# Designing a minibinder against a Sesamum CCHC-type zinc finger protein

The target is a CCHC-type zinc finger protein from Sesamum, possibly a single domain of it.

Target sequence: MNQVQEFQMILHDLHAEGMKLSESFQVAAMIEKLPPLWKDFKNYLKHKRKEMGLEDLIVRLRIETIACLR

Starting binder: PTKKEKKVFKEQLKANKKDIEAHAKKDPKKALKALDKYIKTILKLMILGAARAKKEGLTQKQAEKMIGKMFAKQMKEINKEAEKVMKKLAAQ

Predicted structure:
Amino acid sequence: MNQVQEFQMILHDLHAEGMKLSESFQVAAMIEKLPPLWKDFKNYLKHKRKEMGLEDLIVRLRIETIACLR
Amino acid sequence: PTKKEKKVFKEQLKANKKDIEAHAKKDPKKALKALDKYIKTILKLMILGAARAKKEGLTQKQAEKMIGKMFAKQMKEINKEAEKVMKKLAAQ
């Protein structure tokens, strides 16, 4: 099972809890708690539109981490 | 979440943060692995908070406020410990 599929399963579990949390809250919480070494990336995400879904954010974070480390 | 569950999640977040910082400069593969652990920890905390909010009969807004406070508290404590470790390393 690859990492993206594992995150999709966890997100499915979150949605199945029956307590709905807004996607904007979920995205903001994920961005705000990023460690200091991702500070430049955190600032980049804050300057982009906040219409990104949580799954899209997770994929983007992983892609940007790989790209920044080349 | 119980007191024990909160403590376990707090320790997981602290470890994840240290792993990300230590590996980002030295090993890109380890930095990605640490990021994945960070993401997983945040998601599991949301699941636990949502389950507690449902058990307590909270509205969506009340649940988000409660979970946000849990996140803020955990990150303040983790940042304090990271700063202490960095000062100790710099003094060597």

All structures and binding effects here are model predictions, and experiments might show something different.

## Step 1

What happens when the starting binder receives E21->K, M46->E and E64->Q, one change in each helix?

Result: Computed binding goes down sharply, so the start remains the parent sequence, the design that each step builds on. The variant cannot be placed reliably. In the parent, binder M46 rests against target L14 and Q26, E64 hydrogen-bonds to target S22, and E21 only grazes target L37. A charge beside L14 is a plausible cost, but the changes are not tested separately.

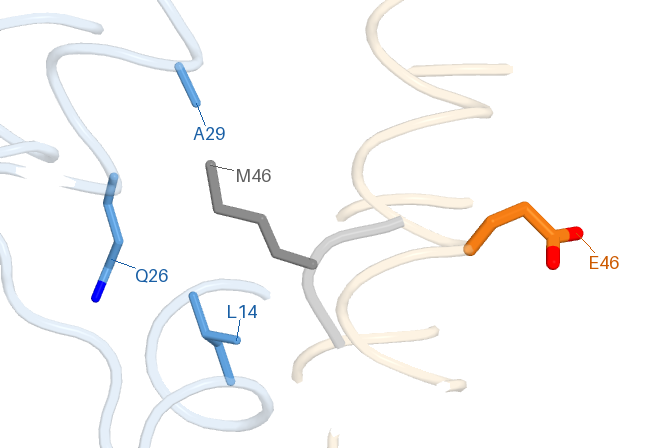
M46->E overlaid on the parent pose near target L14, Q26 and A29, with the old side chain gray, the new one orange and target residues blue. The close-ups each come from a single predicted structure, whose polar contacts are dashed; a bond that most other predictions lack is treated as absent in the text.

## Step 2

How does K54->A, in the binder's second helix, affect the prediction?

Result: Predicted binding is reduced, and the change is dropped. Binder K54 lies against G18 in a target loop, whereas the alanine variant has no dependable pose. Alanine may be too short to cover this loop.

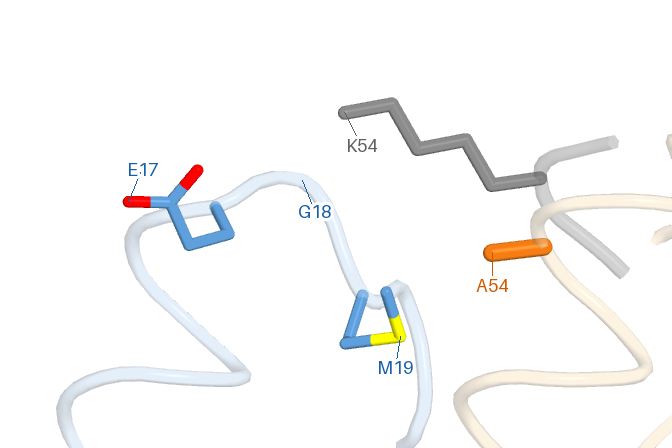
K54->A beside target E17, G18 and M19.

## Step 3

What do L32->D, I42->Q and M46->H do together in the second helix?

Result: The variant comes out ahead in the prediction and becomes the parent sequence. Binder L32 lay against target R62, T65 and I66; D32 instead forms a salt bridge with R62, which binder D36 gives up. Q42 keeps target M30 and adds K33, while H46 retains methionine's partners, target L14 and Q26. Binder Q12 also gains a hydrogen bond to target K33. The new charge pairing may help, though the gain belongs to the set.

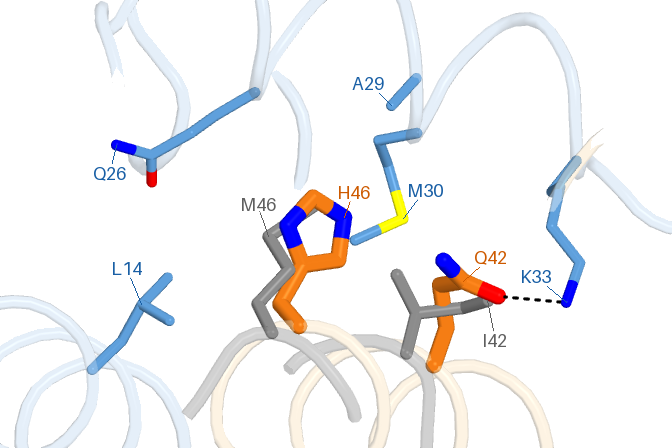
M46->H and I42->Q with target L14, Q26, A29, M30 and K33.

## Step 4

Where does K40->I, midway along the second helix, leave the binder?

Result: It falls far behind in the prediction, with no reliable pose, and the change is discarded. Binder K40 lies along target F7 and forms a salt bridge with target E6. Isoleucine is greasy but uncharged, so the loss probably reflects the missing partner for E6.

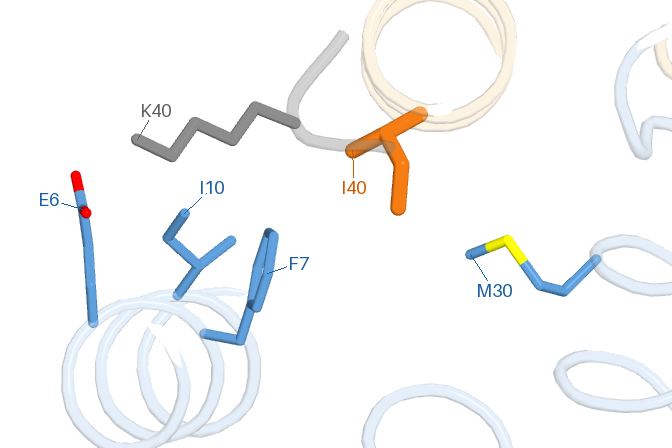
K40->I overlaid on the parent pose near target E6, F7, I10 and M30.

## Step 5

How do Q42->I and K54->A fare as a pair in the second helix?

Result: They are predicted to be very damaging and are not kept. Binder Q42 touches target M30 and K33, and K54 covers target G18 and M19; the variant's placement is uncertain. K54->A already reduced predicted binding alone, so this says little against isoleucine at 42.

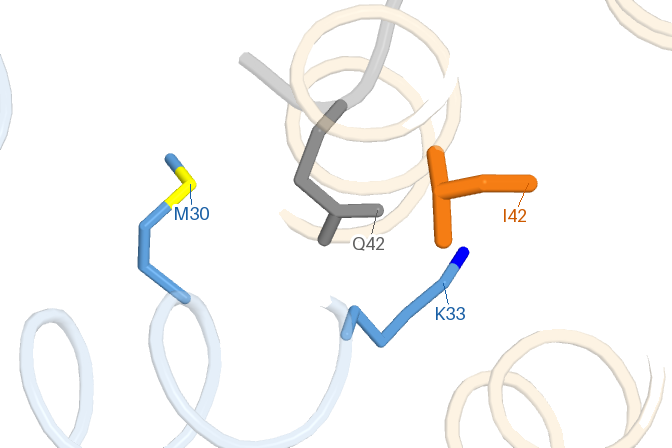
Q42->I overlaid on the parent pose beside target M30 and K33.

## Step 6

What follows from I39->P, A51->F and K54->R, all in the second helix?

Result: Predicted binding is greatly reduced, no convincing complex emerges, and the parent sequence stays. Binder I39 sits against target F7 and L61, and proline there could break the helix. Phenylalanine adds bulk where A51 just brushes target E17 and G18. Arginine preserves the charge of K54, but its own effect is hidden.

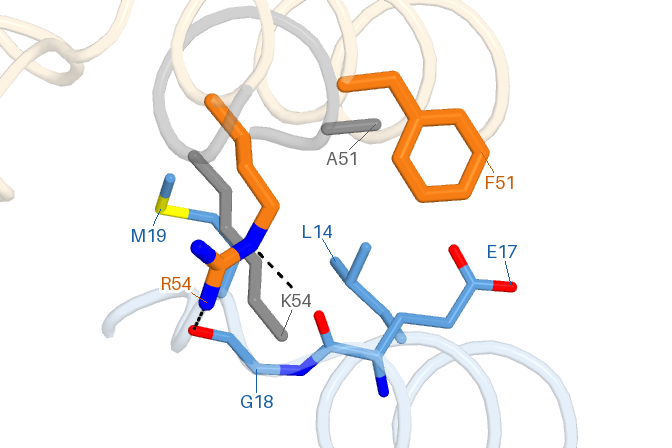
K54->R and A51->F near target L14, E17, G18 and M19.

## Step 7

What is the effect of A50->V in the second helix with Q60->E in the third?

Result: Predicted binding is essentially unchanged, and neither is adopted. Binder A50 touches target G18 and makes a backbone hydrogen bond with M19; V50 meets target E17 and L21 instead. E60 lies against target K20, as glutamine did. The contacts seem to be traded without a net gain.

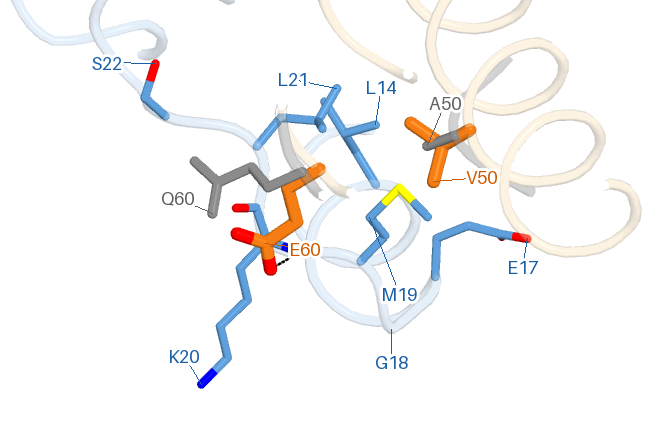
A50->V and Q60->E with target L14 and the stretch from E17 to S22.

## Step 8

What if D32->L returns this second-helix position to its starting residue?

Result: Computed binding drops steeply, so aspartate stays. Leucine cannot make the salt bridge from binder D32 to target R62, and the pose becomes unreliable. Leucine was accommodated in the starting design, but binder D36 paired with R62 then. The parent now appears to depend on D32 for that pairing.

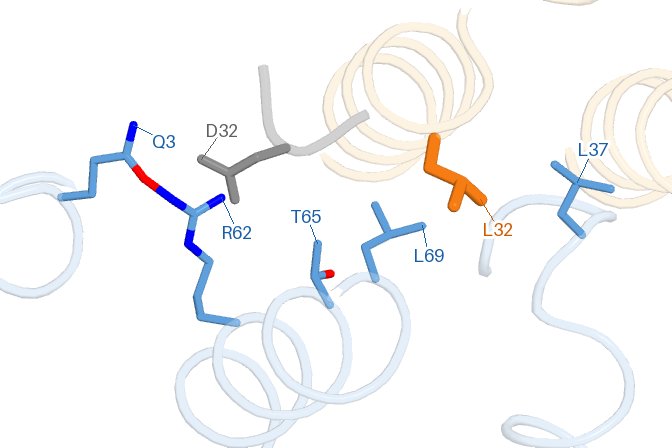
D32->L overlaid on the parent pose near target Q3, L37, R62, T65 and L69.

## Step 9

How does the second helix take D36->L together with A53->F?

Result: The pair is expected to reduce affinity greatly and is set aside. Binder D36 only skims target Q3 and F7, and A53 only skims target M19. Such light contacts do not explain the outcome, and the variant offers no trustworthy pose to inspect.

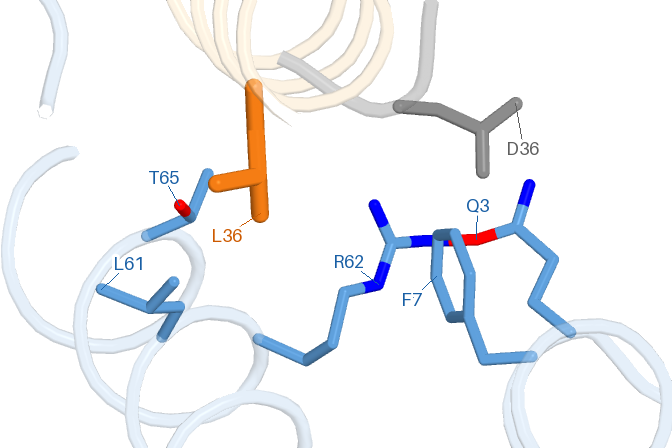
D36->L overlaid on the parent pose near target Q3, F7, L61, R62 and T65.

## Step 10

What comes of K54->L in the second helix and I67->L in the third?

Result: This variant comes out far behind in the prediction, without a settled pose, and is dropped. Binder K54 covers target G18 and M19, while I67 fits against target L21 and F25. Leucine removes the charge at one site and moves a side-chain branch at the other; either could matter.

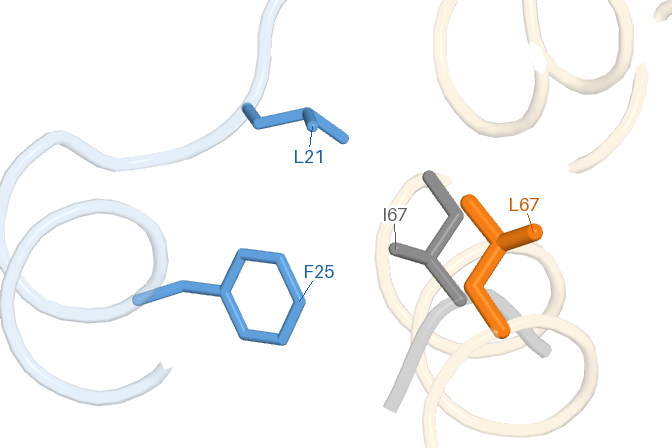
I67->L overlaid on the parent pose beside target L21 and F25.

## Step 11

Does H23->V, in the first helix, alter predicted binding?

Result: The change is predicted to be tolerated, with no clear gain, so the parent sequence keeps histidine. Both side chains touch target L37, which suggests that this contact needs neither histidine's ring nor its polarity.

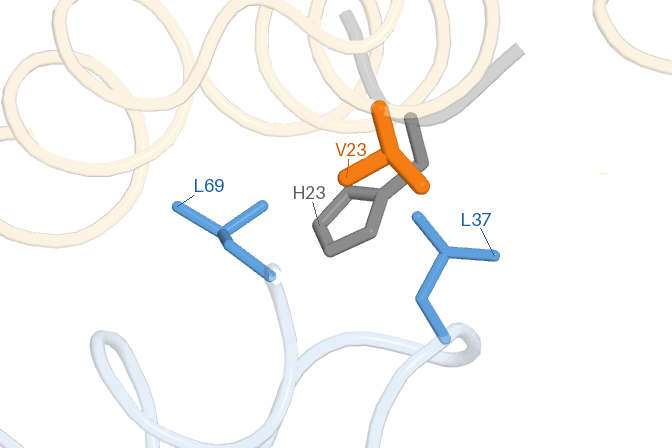
H23->V beside target L37 and L69.

## Step 12

What do L43->F and A50->P do in the second helix?

Result: Computed binding goes down a long way, the pose is uncertain, and both are rejected. Binder L43 nestles among target F7, I10, M30 and I58, where a ring may be too bulky. Proline lacks a backbone amide hydrogen and could distort the helix where A50 bonds to the backbone of target M19.

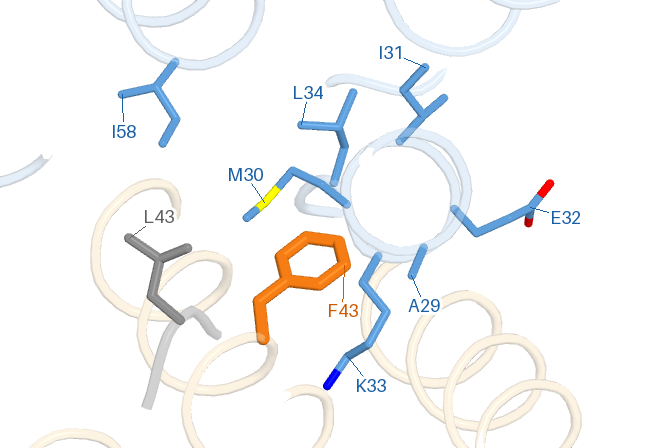
L43->F overlaid on the parent pose near target A29 to L34 and I58.

## Step 13

And what of L43->E with K54->R in the same helix?

Result: Predicted binding is heavily reduced, with no dependable placement, so the parent sequence stands. Glutamate would put a charge into the hydrophobic target pocket that binder L43 fills, which is usually costly. That is the likelier cause, although arginine beside target G18 and M19 remains untested alone.

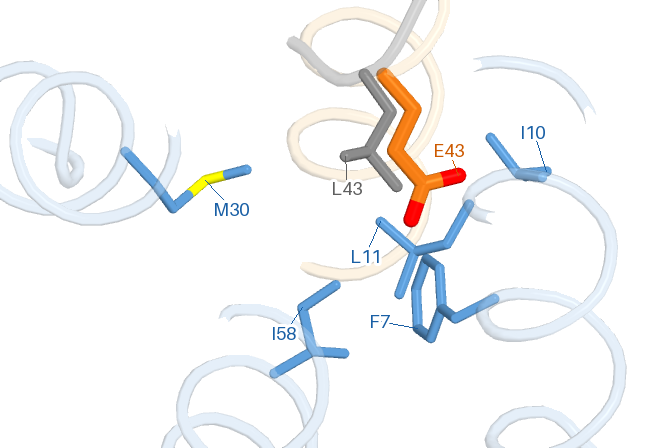
L43->E overlaid on the parent pose among target F7, I10, L11, M30 and I58.

## Step 14

How does Q60->E, in the third helix, behave by itself?

Result: Computed binding stays about level, and the change is not carried forward. Binder E60 keeps glutamine's contact with target K20, adds L21 and hydrogen-bonds to the backbone of S22. Binder I67 meanwhile loses target L21, perhaps offsetting the additions. No salt bridge with K20 appears, despite the opposite charges.

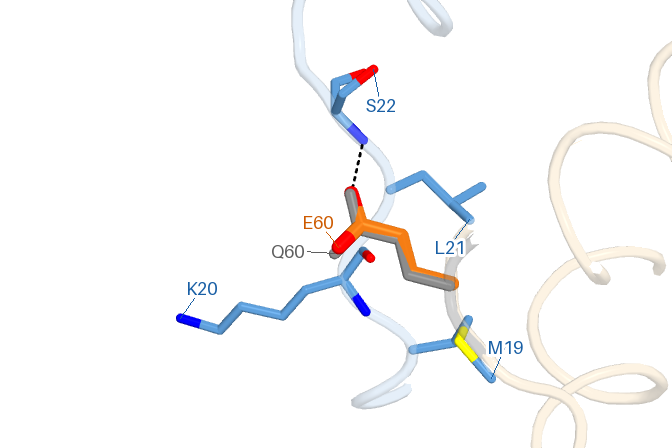
Q60->E with target M19, K20, L21 and S22.

## Step 15

What happens with L35->M and H46->L in the second helix?

Result: Predicted binding is improved, making this the parent sequence. Binder M35 keeps leucine's contacts with target P35 and W38 but leaves T65. L46 gives up target Q26 and stays on L14, a natural hydrophobic partner. Elsewhere, binder D19 gains a hydrogen bond to target W38 and L43 reaches target L11. A better nonpolar fit is plausible, but neither change can be credited alone.

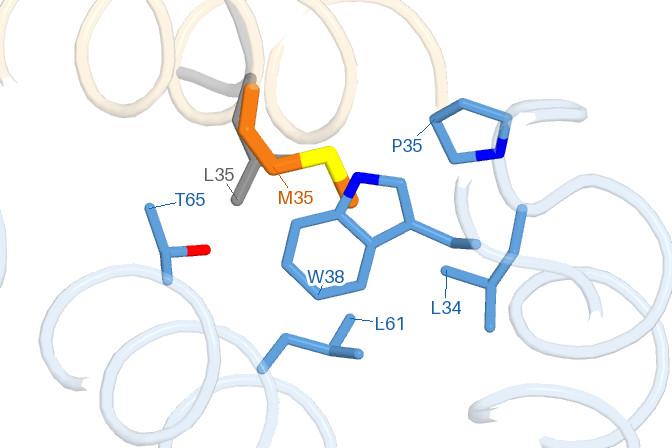
L35->M near target L34, P35, W38, L61 and T65.

## Step 16

How does the prediction respond to D19->L in the first helix?

Result: The change is expected to enhance affinity and joins the parent sequence. Binder D19 hydrogen-bonded to target W38; leucine instead lies against the rings of both P35 and W38. Binder A50 also regains its backbone bond with target M19. Covering these rings with a nonpolar side chain seems to be worth more than the lost polar contact.

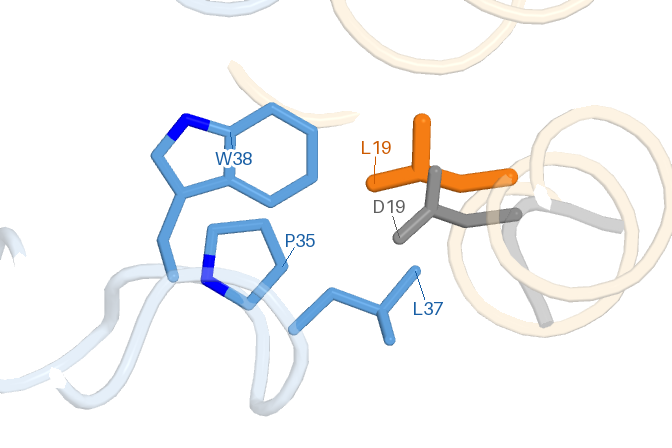
D19->L beside target P35, L37 and W38.

## Step 17

What do D36->R and Q42->I bring about in the second helix?

Result: Computed binding goes up, and both enter the parent sequence. Binder D36 touched target F7; the longer R36 keeps that contact and forms a salt bridge with target E6, though it also approaches the like-charged R62. I42 loses glutamine's hydrogen bond to target K33 but still rests on M30 and K33. Either the salt bridge or the more hydrophobic packing could supply the gain.

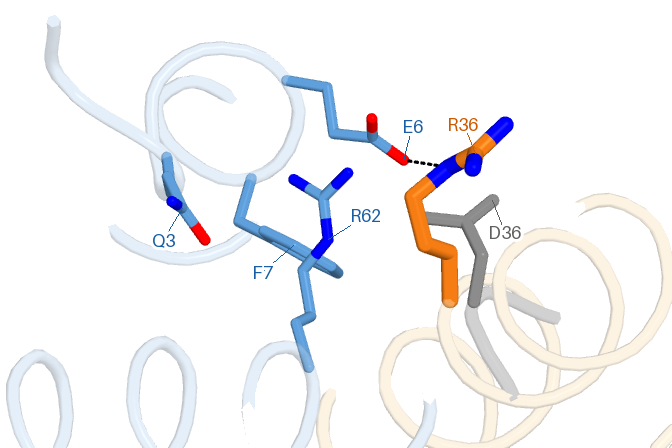
D36->R with target Q3, E6, F7 and R62.

## Step 18

Where do I20->F in the first helix and M35->V in the second take the design?

Result: The variant comes out behind in the prediction and is not retained. Binder F20 adds target P36 to the L37 contact that isoleucine made. The shorter V35 keeps target W38 and T65 but loses P35, and binder L19 slips off W38. Poorer coverage of these rings may explain the decline, whichever change causes it.

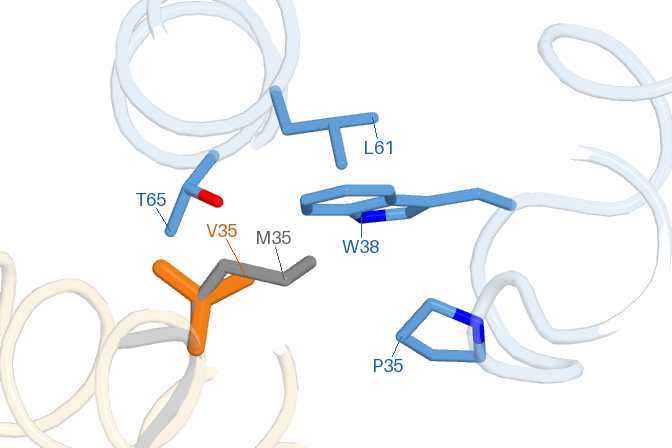
M35->V near target P35, W38, L61 and T65.

## Step 19

What is the outcome of I39->V with L43->F in the second helix?

Result: The pair is predicted to be strongly damaging, and the parent sequence is kept. Binder V39 holds target F7 but loses I58 and L61. F43 adds target F7, L54 and I58 to leucine's partners I10, L11 and M30, while binder R36 loses its salt bridge with target E6. The ring may be displacing its neighbors, so touching more residues need not mean fitting better.

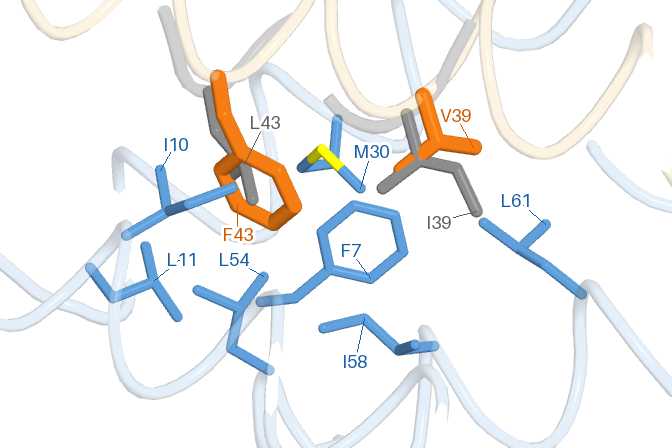
L43->F and I39->V among target F7, I10, L11, M30, L54, I58 and L61.

## What this target wants from a binder

The best design comes from step 17. It is far ahead of the start in predicted binding, with a confidently modelled interface. It carries D19->L, L32->D, L35->M, D36->R and M46->L, while position 42 has returned to isoleucine.

Final binder: PTKKEKKVFKEQLKANKKLIEAHAKKDPKKADKAMRKYIKTILKLLILGAARAKKEGLTQKQAEKMIGKMFAKQMKEINKEAEKVMKKLAAQ

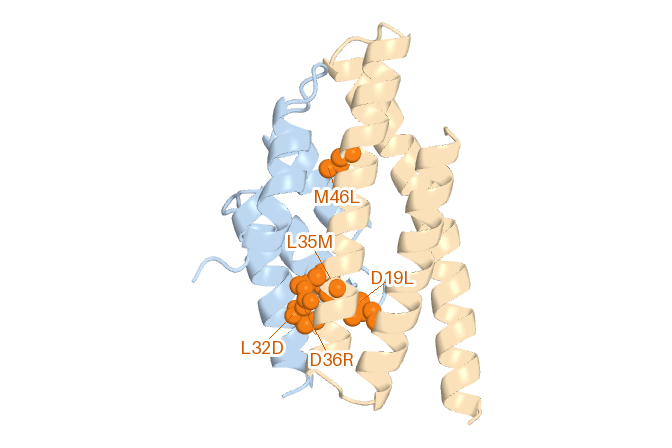
The final complex, with the target pale blue, the binder pale orange and side chains that differ from the start as orange spheres.

The predictions favor an aliphatic face on the binder's second helix. I39, I42, L43 and L46 cover the target surface formed by F7, I10, L11, L14, M30, I58 and L61. Nearby, binder L19 and M35 supply nonpolar cover for target P35 and W38.

Around that core, they favor matched charges: an acid at binder 32 for target R62, and lysine at 40 for target E6, joined by arginine at 36 in the best design. Binder K54 is best left against target G18 and M19. The third helix contributes E64 for target S22 and I67 for target L21 and F25, though neither is tested alone. Binder positions 23 and 60 allow some variation.

The predictions disfavor removing the charge at binder 32 or 40 and shortening 54 to alanine. With less certainty, since these changes come in combinations, they also argue against acids at 43 or 46, phenylalanine at 43, valine at 35 or 39, and proline within the second helix.